# Editing a nanobody against an Onchocercidae glycosyltransferase

The target is a Core-2/I-branching beta-1,6-N-acetylglucosaminyltransferase family protein from Onchocercidae.

Target sequence, possibly a single domain: MPQINKYVVTVNRSSDKHWDTSCKAIRQRGFYPEMPFSSAEKNFPIAFIRIVYKDFHLQELLFNLMYAPQNFYCYALDAKSTPLFHSQMRNLSKCFPNVLLTEREYEVDSAGHNMSRSFLECLRVVRRLLGWKYAILLQVSLFH

Starting nanobody, numbered sequentially along the chain: EVQLVESGGGLVQAGGSLRLSCVASGITGGLNYMAWYRQPPGNERDWVATIGLVWINYADSVKGRFTVSRDNAKNTLYLQMNSLEPEDTATYYCWDLKSQIWGQGTLVTVSS

Folding the sequences together gives this model.
């Protein structure tokens, strides 16, 4: 474990409307190291691509659990997600320089239609950031 | 809103040096993830270097000769190019992750 302190995960999933998504609140609820734990990690950034739909408190938890400062986090929001969820995810992106939201969004249904389009939106940006010389380890999370 | 303007390009003899600048306007906060690309005449845009929060990475062809740095107080990204070769002749572009904006480019010509 990179941290000796564990986060206490007690979330009210039914009360997303009152969840403070300011950068101060996000950073107070979690632990976000400023430095990689090793030179090996520093020299091996990983791009995480996620297609997300709802439940910002869960997205925040998952983000914090996998966070490292050398990594990139590209979120493709499903086009049918609520304005509240869009606003919350935008606040996450504003808070962390290594978090990106795609400009173009698609409606991804339970059968996975348009999933590849959403991945390609993130891949286009990630490819430009890392260049051709990096192996990118992609982790994809569908959350409905 | 966000604009990137490259400058510092020009004609230089092989073995010489140039320093390129990329000035960002309309950005609040620091320049945190940025890249340099170059487009040789008649060719595709090639990756040169990327600067992130905690690392800087270079293409093999420029490693050891080029250095990227940033000055967040001036919202400026720099590319120091040393030991220039004719193969370095290209239009150089900066790119910003958060805005996803490209600059307009600055031409570097290295004569033999």
């Amino acid at each position: 474990m990179p941290q000796i302190n564990k986060y206490v995960v007690t979330v009210n999933r039914s009360s997303d409307k009152h969840w403070d998504t300011s950068c101060k609140a996000i950073r107070q609820r979690g632990f976000y190291p400023e430095m990689p734990f090793s030179s090996a990690e520093k020299n091996f950034p990983i791009a995480f691509i996620r297609i997300v739909y709802k439940d910002f408190h869960l997205q925040e938890l998952l983000f914090n659990l996998m966070y490292a400062p050398q990594n990139f986090y590209c979120y493709a929001l499903d086009a049918k997600s609520t304005p509240l969820f869009h606003s919350q995810m935008r606040n996450l992106s504003k808070c962390f320089p290594n978090v990106l939201l795609t400009e173009r969004e698609y409606e991804v249904d339970s059968a996975g239609h348009n999933m590849s389009r959403s991945f390609l939106e993130c891949l286009r940006v990630v490819r430009r950031l890392l260049g051709w010389k990096y192996a990118i380890l992609l982790q994809v999370s569908l959350f409905h | 809103e966000v604009q990137l303007v490259e400058s510092g390009g020009g004609l230089v003899q092989a073995g010489g040096s140039l320093r390129l600048s990329c000035v960002a306007s309309g950005i609040t906060g620091g320049l945190n993830y940025m890249a340099w690309y170059r487009q040789p005449p008649g060719n595709e845009r090639d990756w040169v270097a990327t600067i992130g929060l905690v690392w800087i990475n270079y293409a093999d062809s420029v490693k050891g000769r080029f250095t990227v740095s940033r000055d967040n107080a001036k919202n400026t990204l720099y590319l120091q190019m040393n030991s220039l070769e004719p193969e370095d002749t290209a239009t150089y572009y900066c790119w910003d992750l958060k805005s996803q904006i490209w600059g307009q480019g600055t031409l570097v010509t290295v004569s033999s």

All structures here are computed, and every effect on binding is a prediction drawn from them, not a measurement.

## CDR3

The first design carries K98T in CDR3 and is much less likely to bind, by the model. In the parent sequence, K98 hydrogen-bonds to the backbone of target S93, F96 and V99, makes a further bond to S93, and rests against P97. The variant has no reliable placement on the target, probably because threonine lacks both the reach and the charged amine for those bonds.

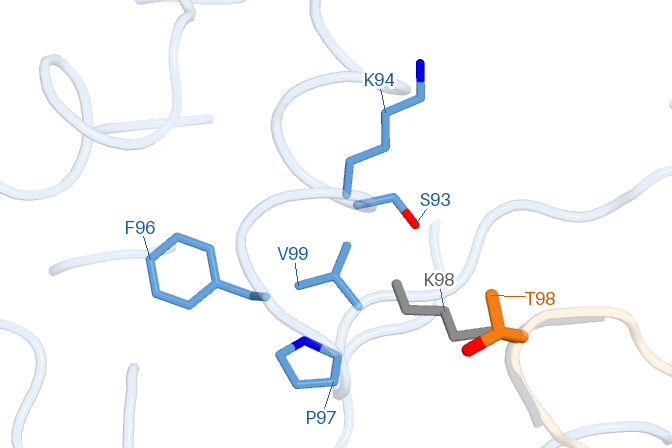
K98T near target S93, F96, P97 and V99, with the old side chain gray, the new one orange and target residues blue. Here and below, any dashes link polar atoms that lie close in one sampled model; the description keeps to bonds found in a majority of the models.

Q100F, in the same loop, also makes binding much less likely in the model. The parent's Q100 only grazes target L100, L101, E103 and V125, yet with phenylalanine the complex cannot be modelled with confidence. A rigid ring may not fit here, though such light contacts do not explain so large a drop.

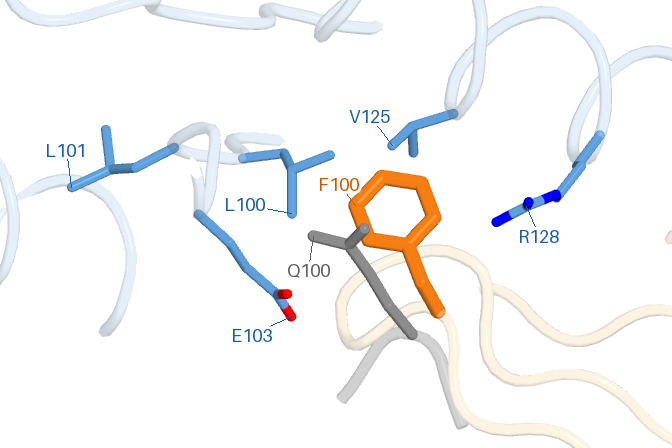
Q100F laid onto the parent's pose, near target L100, L101, E103, V125 and R128.

## CDR2 and CDR1

With A59Y in CDR2, the predicted chance of binding is about the same. Neither alanine nor tyrosine keeps a steady contact with the target, so the added ring appears to contribute nothing. The parent sequence keeps A59.

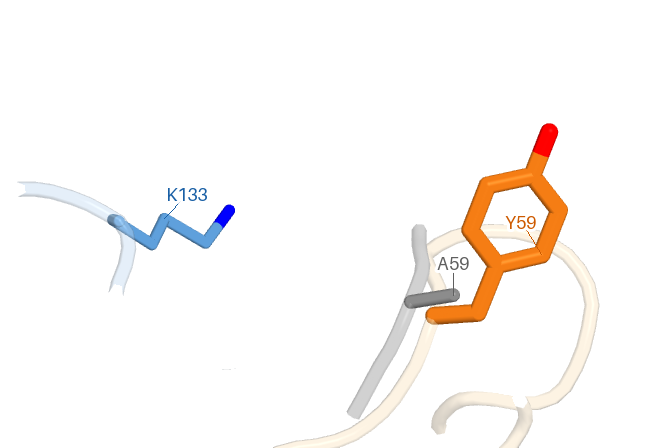
A59Y with target K133.

The CDR1 edit N32Y likewise leaves the modelled likelihood of binding essentially unchanged. Asparagine and tyrosine both lie against target P97. Aromatic rings often stack well on proline, but this one finds no additional partner, and N32 stays.

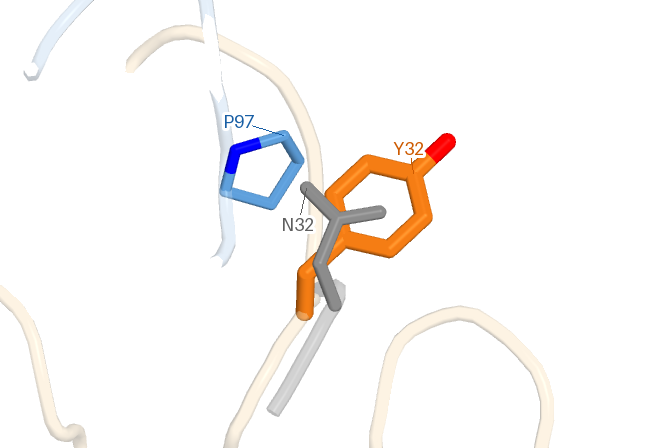
N32Y beside target P97.

A design with W55F in CDR2 is less likely to bind, by the model. The parent's W55 packs against target P45, Q70 and L130 and hydrogen-bonds to the Q70 backbone. Phenylalanine retains only the packing on Q70. The loss plausibly reflects its smaller ring and the absence of tryptophan's indole NH, a hydrogen-bond donor.

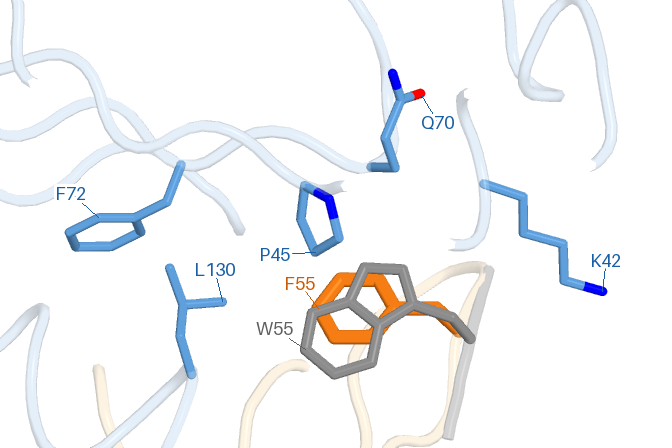
W55F among target K42, P45, Q70, F72 and L130.

N57K, further along CDR2, gives a design the model finds more likely to bind. Asparagine touches only target Y134. Lysine keeps that contact, adds packing on P45 and hydrogen-bonds to the backbone of N43. Its length seems to be the advantage, letting the carbon chain lie along the target while the amine reaches a backbone oxygen. K57 joins the parent sequence.

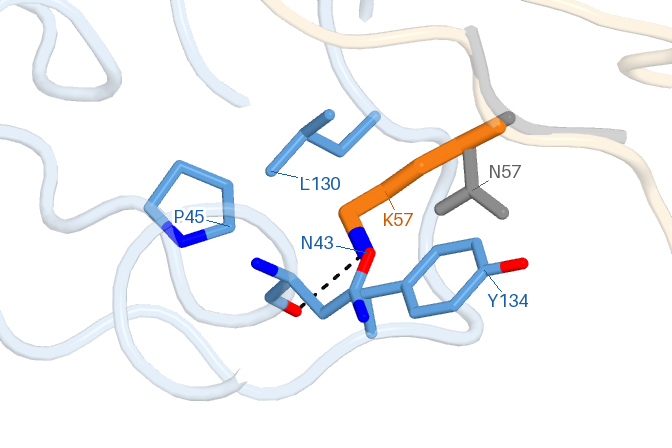
N57K with target N43, P45, L130 and Y134.

For G29T in CDR1, the model sees little change in the likelihood of binding. Glycine brushes target P97, and threonine brushes target K94 instead. Binder Y33 gains a hydrogen bond to the backbone of target P69, without an evident net benefit. The edit is not carried forward.

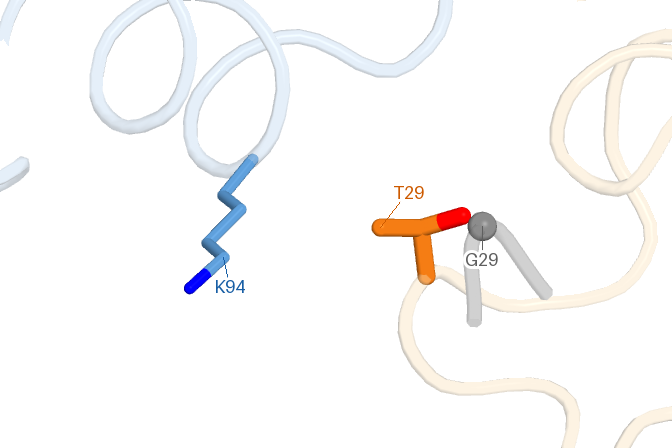
G29T near target K94.

The design with Y33K, also in CDR1, is much less likely to bind, according to the model. In the current parent, Y33 hydrogen-bonds to the backbone of target N71 and packs against P97, N98 and L129. With lysine, no dependable complex emerges. A thin, charged chain is presumably a poor substitute for a broad ring on this partly nonpolar surface.

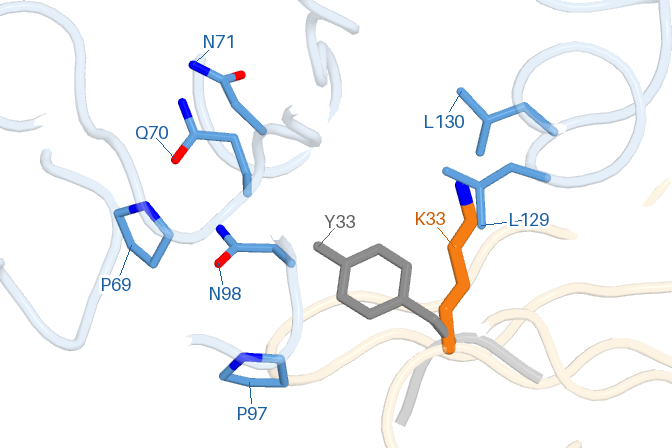
Y33K laid onto the parent's pose, with target N71, P97, N98 and L129.

T50I in CDR2 sharply lowers the modelled chance of binding. The parent's T50 both packs against target L129 and hydrogen-bonds to its backbone, whereas the variant's position on the target is uncertain. Isoleucine shares threonine's branching but is larger and has no hydroxyl, so the cost could come from a lost bond, crowding or both.

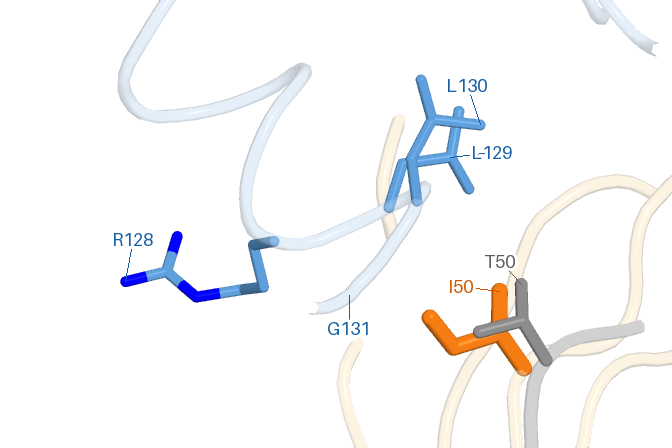
T50I beside target R128, L129, L130 and G131.

## CDR3 and the surface around target L129

With K98W, the nanobody is far less likely to bind, by the model. Lysine's bonds to target S93, F96 and V99 and its packing on P97 give way to a complex that cannot be reliably placed. Since both a small threonine and a large tryptophan fare badly, the site appears to need a slender chain whose amine can serve several backbone oxygens at once.

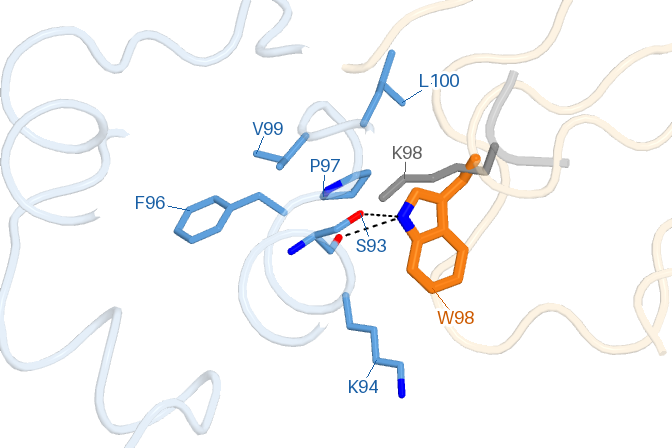
K98W with target S93, F96, P97 and V99.

The neighboring edit L97A makes the design more likely to bind, by the model. Leucine packs against target F72 and L129, and alanine keeps only L129. Elsewhere, binder Y33 picks up the contact with F72, and binder W95 packs on target V125, a contact seen in the starting design but missing from the parent. The smaller side chain may give these aromatic residues room to settle. A97 enters the parent sequence alongside K57.

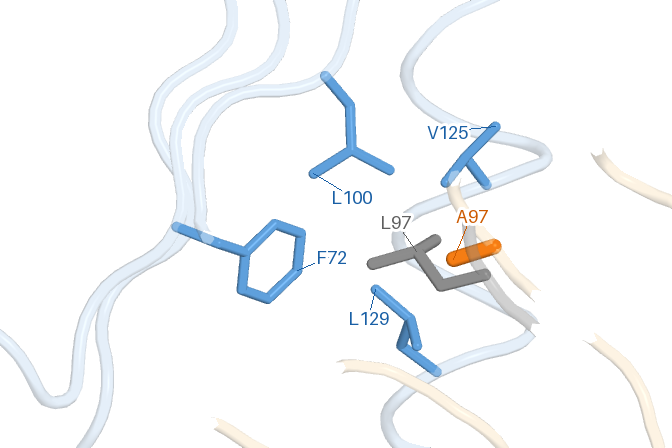
L97A with target F72, L100, V125 and L129.

## Contacts around target Q70 and P97

W55Y in CDR2 leaves the design much less likely to bind in the model. Tryptophan spans target P45, Q70 and L130 and bonds to the Q70 backbone, while tyrosine yields no trustworthy arrangement. Together with W55F, this suggests that the indole's shape and donor position matter beyond aromatic character alone. The contacts do not show why tyrosine costs more than phenylalanine did in an earlier parent.

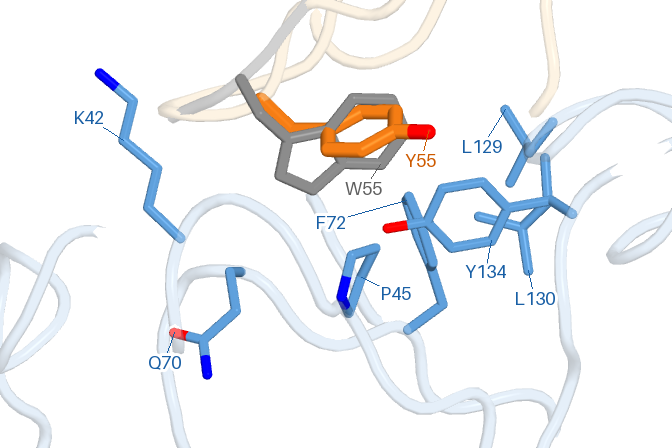
W55Y among target P45, Q70, F72 and L130.

The model rates a design with Y33D in CDR1 as less likely to bind. Aspartate still touches target F72 and L129, but loses tyrosine's packing on P97 and N98 and its hydrogen bond to the N71 backbone. It is probably too short to bridge these surfaces, and its charge is ill suited to the nonpolar neighbors that remain.

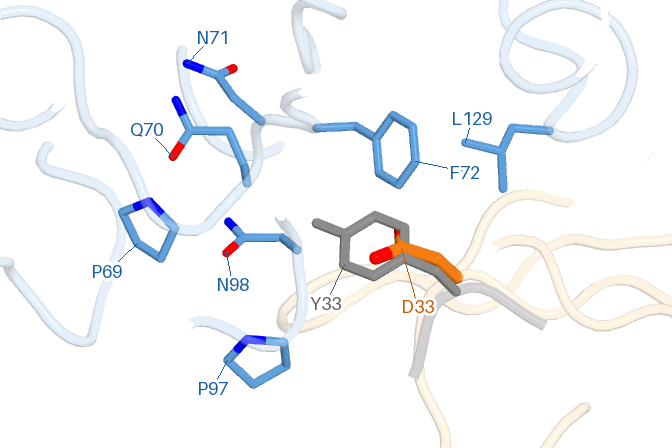
Y33D with target N71, F72, P97, N98 and L129.

Y33V also reduces the predicted likelihood of binding. Valine keeps target F72 and L129 and gives up N71, P97 and N98, just as aspartate does. Binder L53 gains packing on target N98 and binder Q100 bonds to the backbone of target L101, while binder W47 loses target L130. Because an uncharged residue also falls short, the common problem at position 33 seems to be the missing tyrosine ring and hydroxyl.

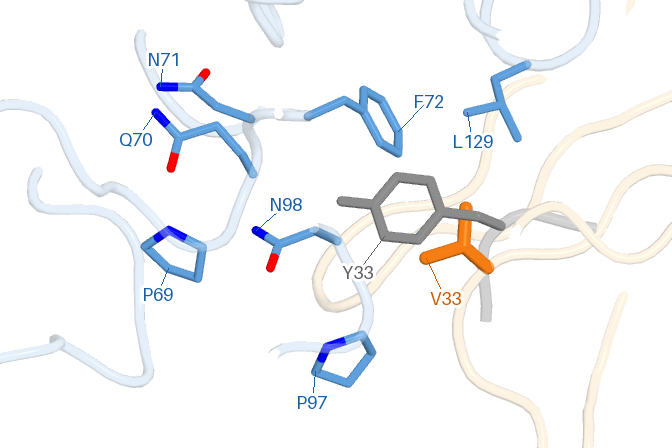
Y33V with target N71, F72, P97, N98 and L129.

K98T, now made in the parent carrying K57 and A97, is again much less likely to bind, by the model. This time the contacts can be read: the hydrogen bonds to the backbone of target S93, F96 and V99 disappear, and threonine merely skims target L100. Binder W47 also loses its packing on target G131. This supports the inference that lysine's reach and amine help hold the complex in place.

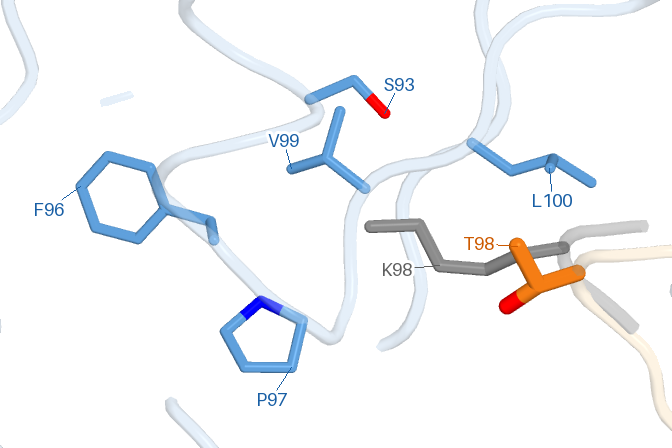
K98T with target S93, F96, P97, V99 and L100.

## The resulting interface

The best design overall combines N57K and L97A. By the model, it is much more likely to bind than the starting nanobody, although its interface is predicted with only moderate confidence.

Final sequence: EVQLVESGGGLVQAGGSLRLSCVASGITGGLNYMAWYRQPPGNERDWVATIGLVWIKYADSVKGRFTVSRDNAKNTLYLQMNSLEPEDTATYYCWDAKSQIWGQGTLVTVSS

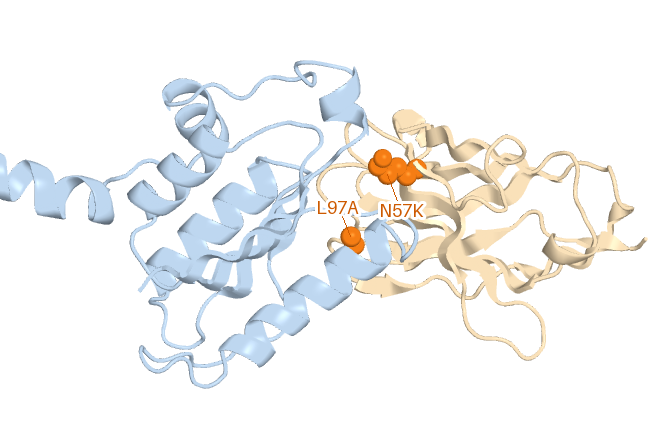
The whole final complex, with the target pale blue, the binder pale orange and the changed side chains K57 and A97 as orange spheres.

The predictions favor a binder that pairs nonpolar packing with hydrogen bonds to the target's backbone. Binder position 98 calls for lysine, to reach target S93, F96 and V99. Position 55 favors tryptophan across target P45, Q70 and L130, and position 57 prefers lysine to asparagine for reaching target N43. Around target L129, the model favors tyrosine at binder position 33, a small hydroxyl-bearing threonine at 50 and a compact alanine at 97. Binder Y37, W95 and W102 lie against target R128, but no edit tests their importance.

The predictions argue against smaller aromatic rings at binder position 55, charged or short replacements for Y33, isoleucine at 50, threonine or tryptophan at 98, and phenylalanine at 100. Positions 29, 32 and 59 tolerate the larger side chains tried there, with no predicted gain.